The target, endoribonuclease YbeY from the Parcubacteria group, had this sequence: MEKKFARMKNDILGKNYSLSIAYVTPAKSRELNKKYRKKDKATNVLAFPLRKDMGELVLCPGVIKKEAKNFGRTFEQFLGFLVIHGMLHLKGGQHSSKMGREEEKYDKKYFSRDRRRVIRNPRRGGRIPKRRNES

The starting design, a 77-residue minibinder, had this one: QLLFLFLHEFLESPDPKEQKKARKEVLKILRENGVKEKNVKKVEKLMKENPGYGMSAKQKEEIIKEVAKLFKNLQQQ

Modelled complex:
């Protein structure tokens, strides 16, 4: 897992980018989210582009594990997606269809083993649970 | 473990208590990841001689480059 993230970092952010990946408790995630995003709740990933060539990804395994169940994914599958998502944000990506296509590309490149178990032919509308809203 | 975020807090926080705490966390992380004590003490000396929020941009850059260099060396091993 760690060597794969290093290859992903070089691929997405460049070899000269310094990336720190931290795993934190829900309490620490909540603290950072409140301090830097003004949201008083734990979250799955926070991305801090501290400099042009330096950033921090903060991952919360407790939140990730709960949400992975909701998306019908293993912890490892969802963690991998969130790391890609975080790196694309550090690169300067915005929530867009372009970012979604890049997420799918890197997920396929680095985590394609999960496709061997399930036939995936998504039509319009997607088969992965929406991040947008269910309420 | 939050290395660069604690480094940022050391450099930019106006609160001396936050600066001291962040410095200690940076040094702790470097030790926990196997950085040799002589190099940790070099970073500690730089941090203690140059209080974070009062530093020039050049002084901040020196500390950042030293920490980043040590971090990259760990990832290559």
């Amino acid at each position: 897992m760690e060597k794969k993230f290093a290859r992903m970092k070089n691929d997405i952010l460049g070899k000269n980018y310094s990336l720190s990946i931290a795993y934190v408790t829900p309490a620490k995630s909540r603290e950072l989210n409140k301090k830097y995003r003004k949201k008083d709740k734990a979250t799955n990933v926070l991305a801090f582009p501290l400099r042009k060539d330096m950033g921090e990804l903060v991952l919360c395994p407790g939140v990730i594990k709960k949400e992975a169940k909701n998306f019908g994914r293993t912890f490892e599958q969802f963690l991998g997606f969130l790391v890609i998502h975080g790196m694309l944000h550090l690169k300067g990506g915005q929530h867009s269809s372009k970012m979604g296509r890049e997420e799918e590309k890197y997920d396929k490149k680095y985590f394609s083993r999960d496709r061997r178990r399930v036939i995936r032919n998504p039509r319009r509308g997607g088969r992965i649970p929406k991040r947008r809203n269910e309420s | 473990q939050l290395l660069f975020l604690f480094l940022h807090e050391f450099l930019e926080s106006p609160d001396p208590k936050e600066q001291k705490k962040a410095r200690k966390e940076v040094l702790k992380i470097l030790r926990e990841n196997g950085v040799k004590e002589k190099n940790v003490k070099k970073v500690e000396k730089l941090m203690k001689e140059n209080p974070g929020y009062g530093m020039s941009a050049k002084q901040k850059e020196e500390i950042i480059k030293e920490v980043a260099k040590l971090f990259k060396n760990l990832q290559q091993q």

The site spanned target strands carrying S18, L19, S20, A22, V24, F48, L50, R51, M54, E56 and V58, along with the helical residues K28, L32, K35 and Y36. The binder met it mainly through its N-terminus and its first and fourth helices. Each mutant was made from the best design so far, the incumbent, and compared with it. All structures and outcomes here were computed, and none was measured in an assay.

## Mutant 1: L2V and E9G

Binder L2 lay against target A22, V24, K28 and V58, with a backbone hydrogen bond to E56. Binder E9 formed a salt bridge with target K35 and a hydrogen bond with Y36. The mutant came out behind in the prediction and could not be placed reliably. Valine's shorter reach or glycine's tendency to loosen a helix could have been responsible.

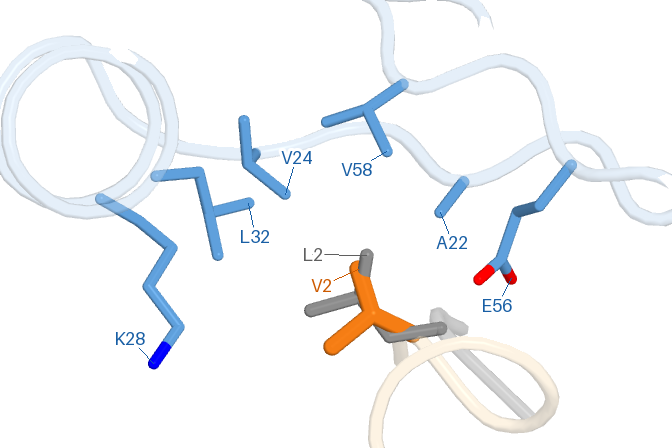
L2V near target A22, V24, K28 and V58, with the old side chain gray, the new one orange and target residues blue. Dashes in these pictures mark polar contacts in a single prediction; some don't hold up in repeat predictions, and the text doesn't count them.

## Mutant 2: E61A

Binder E61, in the fourth helix, formed a salt bridge with target R51. Removing its charge left the ranking essentially unchanged. Alanine made no lasting target contact, and elsewhere binder F4 gained packing against target E56 while binder E18 lost its bridge to K35. The pairing with R51 appeared dispensable.

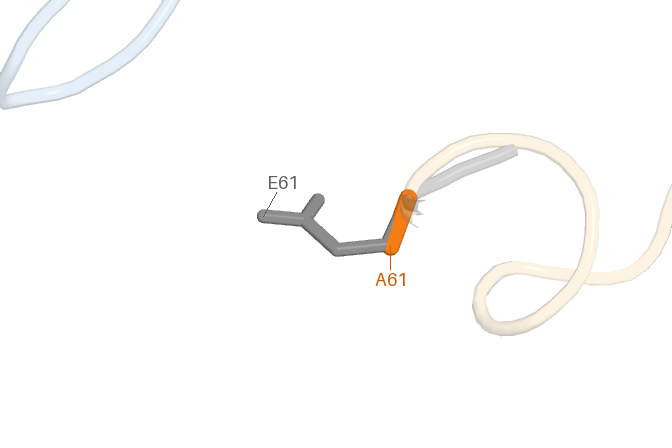
E61A, with the old binder overlaid on the new pose and no target residue close enough to draw.

## Mutant 3: F4L and L5Y

In the first helix, binder F4 rested on target S18, L19, S20 and M54, and binder L5 on L32, Y36 and F48. Both made backbone hydrogen bonds to target E56. The pair was predicted to bind far worse, with no dependable pose. Losing the ring at position 4 may have left a gap, or tyrosine may have crowded position 5.

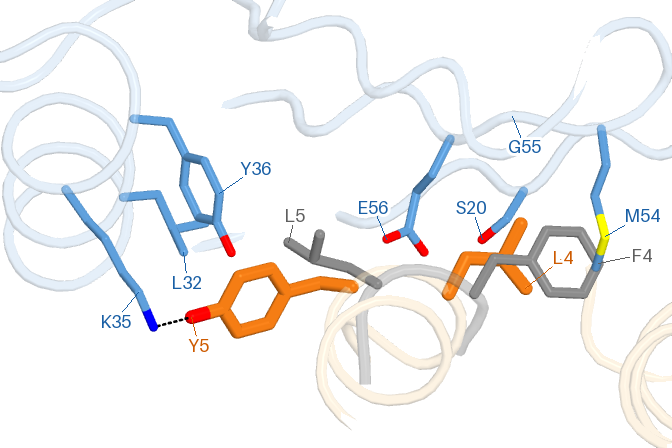
F4L and L5Y among target S20, L32, Y36, M54 and E56.

## Mutant 4: Q1E

The binder's N-terminal Q1 only grazed target I21, A22 and E56. This mutant ranked about level with the incumbent. Glutamate brushed A22 alone, suggesting that the position was too peripheral for the new charge to matter.

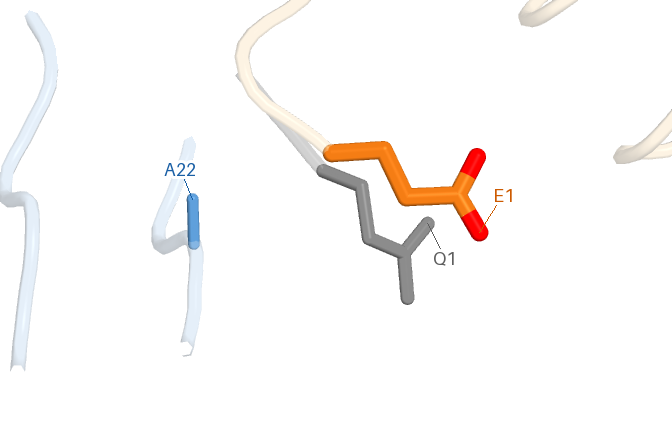
Q1E beside target A22.

## Mutant 5: E9Q

This replacement neutralized binder E9, the partner of target K35 and Y36, while preserving its shape. Predicted binding hardly moved. Glutamine gave up the salt bridge but kept the hydrogen bond to Y36, so a polar group of this length seemed sufficient.

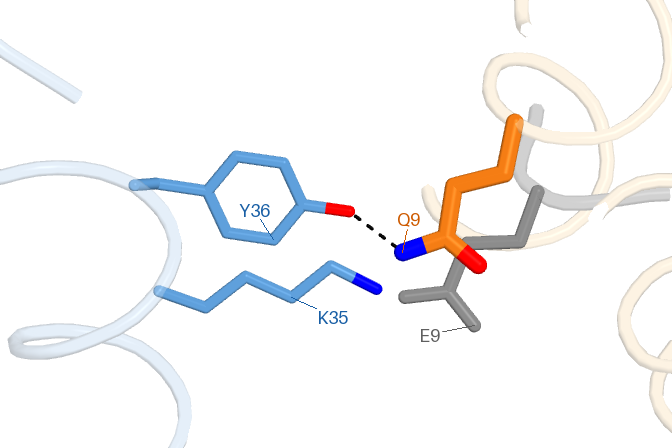
E9Q with target K35 and Y36.

## Mutant 6: L5A

Alanine replaced binder L5, whose side chain reached target L32, Y36 and F48. The mutant fell far behind in the prediction, and its placement became uncertain. A methyl group was probably too small to cover this hydrophobic patch.

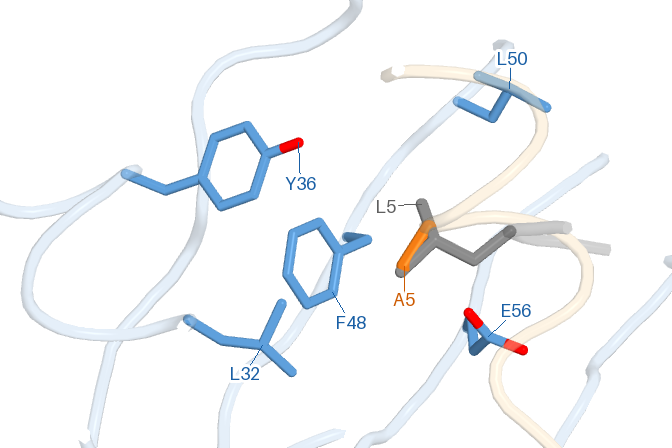
L5A facing target L32, Y36 and F48.

## Mutant 7: E61P and I64L

Binder E61 paired with target R51, and binder I64 packed against R51 and M54. Together the replacements ranked lower, and no trustworthy pose emerged. Since E61A had been tolerated, charge loss was an unlikely cause. Proline may have distorted the fourth helix, or leucine may have fitted poorly.

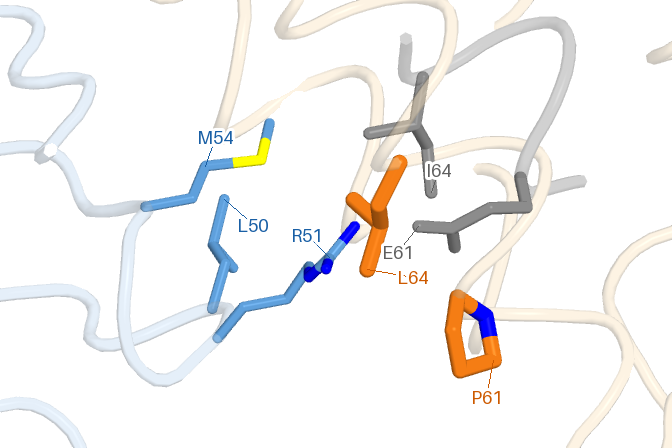
I64L and E61P near target L50, R51 and M54.

## Mutant 8: L5V

Binder L5, against target L32, Y36 and F48, was shortened to the β-branched valine. The mutant came out ahead in the prediction and became the incumbent. V5 kept F48 and the backbone bond to E56, but no longer reached L32 or Y36. Binder L3 gained a backbone hydrogen bond to target E56. Binder F4 picked up target L50 and G55 while leaving L19, and binder H8 left L50. Valine plausibly let the helix settle closer to the strands while supplying bulk that alanine lacked.

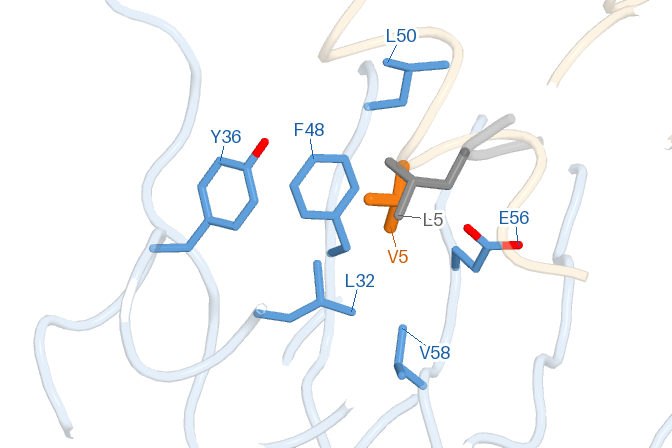
L5V among target L32, Y36, F48 and E56.

## Mutant 9: F6Y and E61D

Binder F6 had no persistent target contact, while binder E61 bridged to target R51. This mutant was predicted to bind better, and both replacements were carried forward with V5. Y6 hydrogen-bonded to target K28, and the shorter D61 retained the salt bridge. The added hydroxyl offered a plausible explanation, although neither replacement was tested alone.

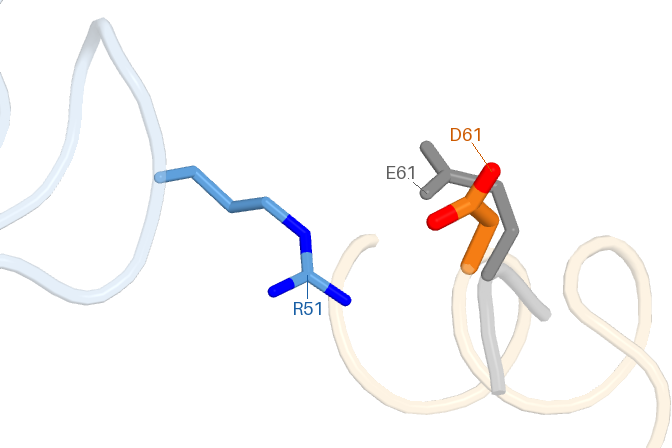
E61D beside target R51.

## Mutant 10: A68V

Binder A68, in the fourth helix, sat against target M54. Enlarging it lowered the design's rank. Valine still touched M54, but binder F71 lost its contact with target S18. The extra bulk may have nudged the helix away from the strand.

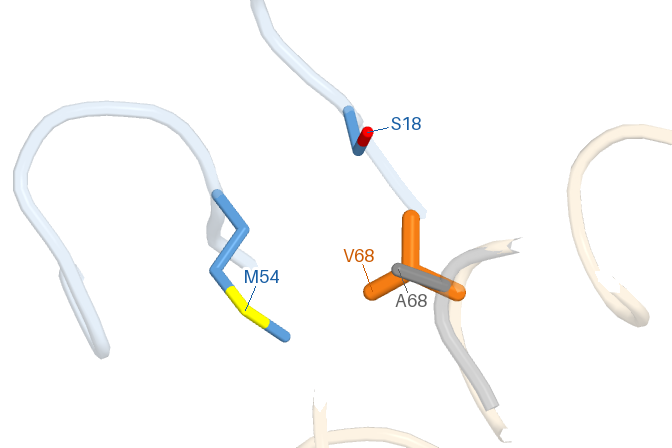
A68V with target S18 and M54.

## Mutant 11: E9I and I64Q

Binder E9 bridged to target K35 and both hydrogen-bonded to and packed against Y36, while binder I64 lay on target R51 and M54. The mutant ranked far lower. I9 merely skimmed Y36, and Q64 packed and hydrogen-bonded with R51 but lost M54. Either the missing polar group at 9 or the reduced hydrophobic cover at 64 could have accounted for the drop.

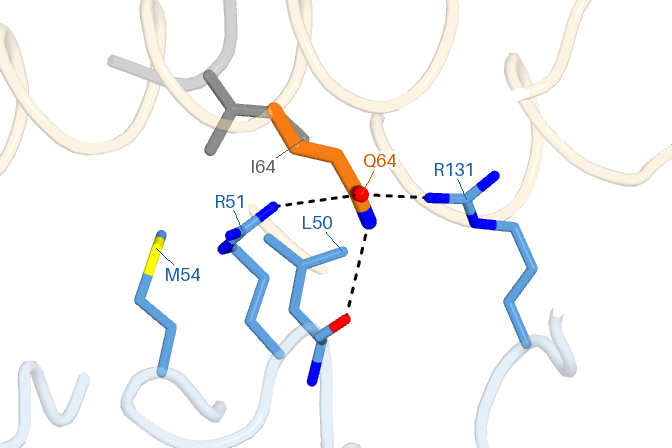
I64Q near target L50, R51 and M54.

## Mutant 12: H8L and K72R

In the incumbent, binder H8 packed against target Y36 and F48, and binder K72 lightly touched target N16 and S18. Predicted binding was worse. L8 kept Y36 but traded F48 for L50, binder E9 lost its hydrogen bond to Y36, and R72 only grazed S18. A flat ring may have suited the aromatic residues facing position 8 better, though K72R could not be ruled out.

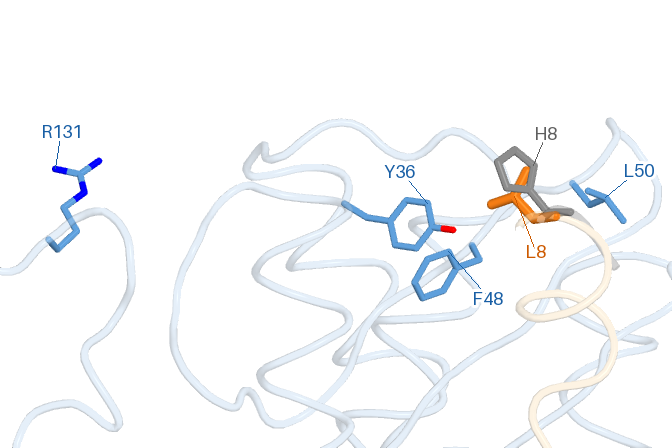
H8L facing target Y36, F48 and L50.

## Mutant 13: V5L

Binder V5, which touched target F48 and made a backbone bond to E56, was returned to leucine. The reversion came out far behind in the prediction. Leucine regained target L32 and Y36, but binder L3 lost its bond to E56, and binder F4 lost target L50 and G55. This mirrored mutant 8, suggesting that the seating of neighboring residues mattered more than leucine's own reach.

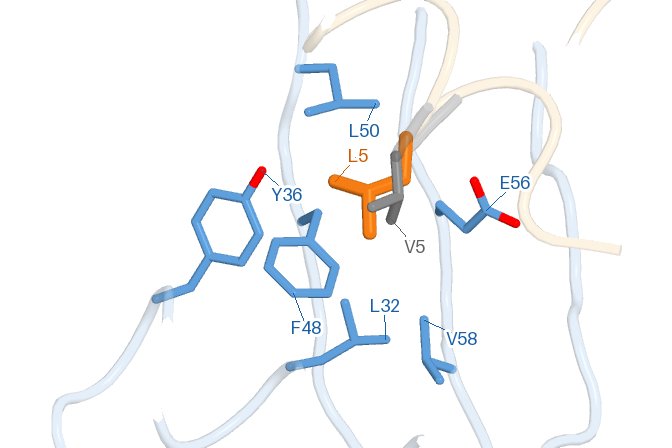
V5L among target L32, Y36, F48 and E56.

## Mutant 14: L2G

Binder L2 nestled among target A22, V24, K28, L32 and V58. With glycine there, the design was predicted to bind far worse and had no reliable pose. Removing the side chain presumably emptied a largely hydrophobic pocket and made the N-terminus more flexible.

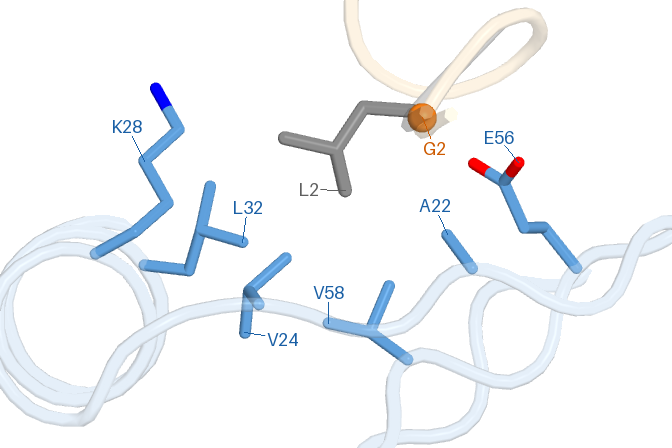
L2G near target A22, V24, K28, L32 and V58.

## Mutant 15: L2H

Histidine replaced the same leucine, amid target A22, V24, K28, L32 and V58. The mutant ranked far below the incumbent, and its pose was also uncertain. Bulk alone seemed insufficient, as a flat, polar ring was probably a poor match for these mostly aliphatic surroundings.

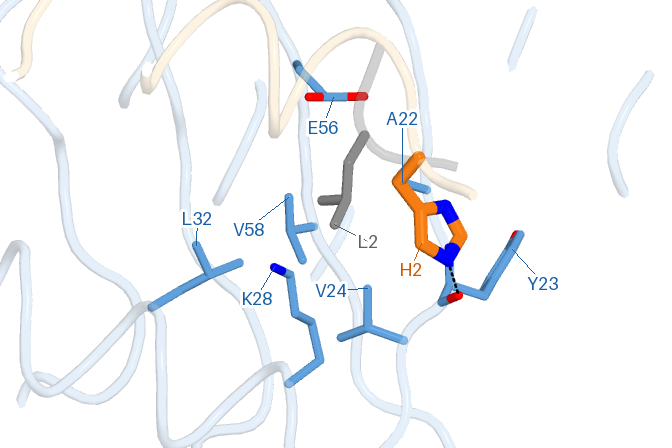
L2H near target A22, V24, K28, L32 and V58.

## Mutant 16: Q1M and H8Y

Binder Q1 brushed target A22, and binder H8 rested on target Y36 and F48. The prediction put this mutant about even with the incumbent. M1 made only glancing contacts with target S20, I21, A22 and E56. Y8 kept Y36 and F48 and added L50, while binder L2 lost target L32. The result was consistent with position 8 accepting another ring.

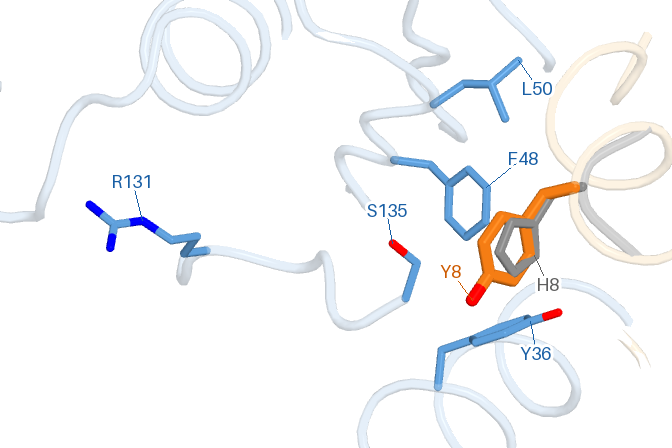
H8Y with target Y36, F48 and L50.

## Mutant 17: E12N

Binder E12 formed a salt bridge with target R131 but also lay near the like charge of E134. Asparagine made no clear difference to the ranking. It packed against R131, giving up both the attraction and the repulsion, which may have offset each other.

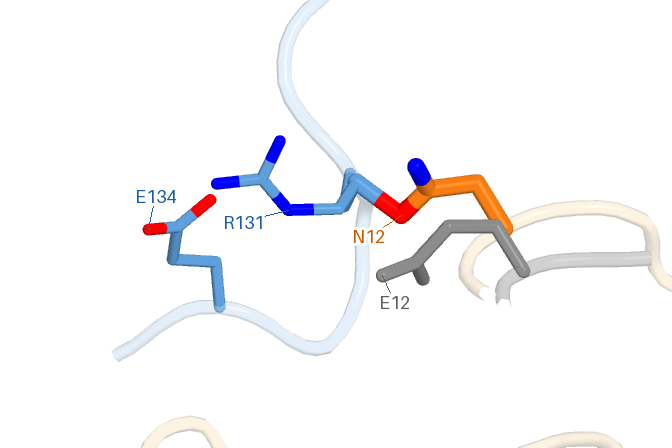
E12N beside target R131 and E134.

## Mutant 18: Y53K

Binder Y53 sat in a loop and had no consistent contact with the target. The mutant was predicted to bind better and became the incumbent. K53 made no consistent contact either, so the contacts did not explain the gain.

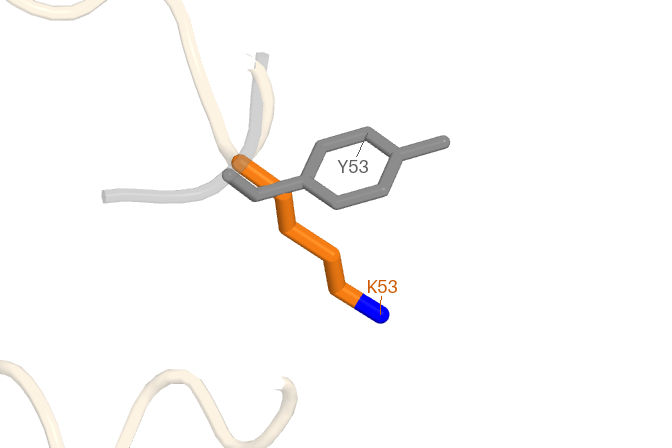
Y53K, with no target residue close enough to draw.

## What the predictions favored

The best design carried L5V, F6Y, Y53K and E61D. It ranked far higher than the start and had a confidently predicted interface.

Its sequence was: QLLFVYLHEFLESPDPKEQKKARKEVLKILRENGVKEKNVKKVEKLMKENPGKGMSAKQKDEIIKEVAKLFKNLQQQ

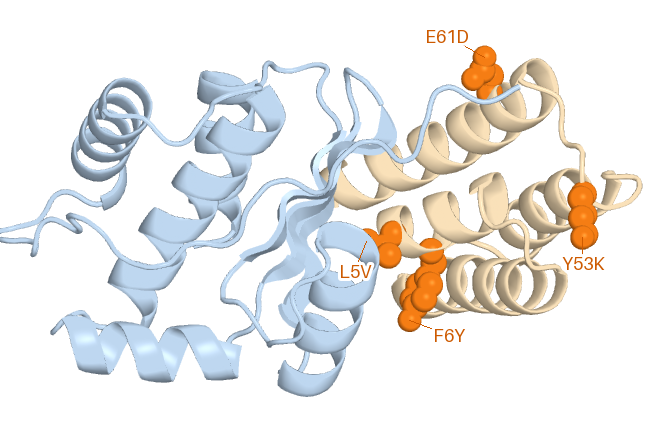
The final complex, with the target pale blue, the binder pale orange and side chains changed from the start as orange spheres.

The predictions favored an interface built on the binder's first few residues. Leucine suited position 2, among target A22, V24, K28, L32 and V58. Binder F4 spread over target S18, S20, L50, M54 and G55, and the backbone of binder residues 3 to 5 hydrogen-bonded to target E56. Position 5 did best with a compact, branched valine against target F48.

Around this core, the modelled preferences were less certain. They pointed to a hydrogen-bonding tyrosine at 6 for target K28, a ring at 8 for Y36 and F48, and glutamate or glutamine at 9 for Y36. On the fourth helix, hydrophobic I64 and small A68 suited target M54, while binder F71 covered target S18 to S20. Lysine was favored at 53 for unexplained reasons, and the salt bridges from binder positions 9, 12 and 61 each appeared optional.

The predictions argued most clearly against glycine or histidine at 2, alanine or leucine at 5, and valine at 68. Valine at 2, leucine at 4, 8 or 64, tyrosine at 5, glycine or isoleucine at 9, proline at 61, glutamine at 64 and arginine at 72 ranked lower only in pairs, so their individual effects remained unresolved.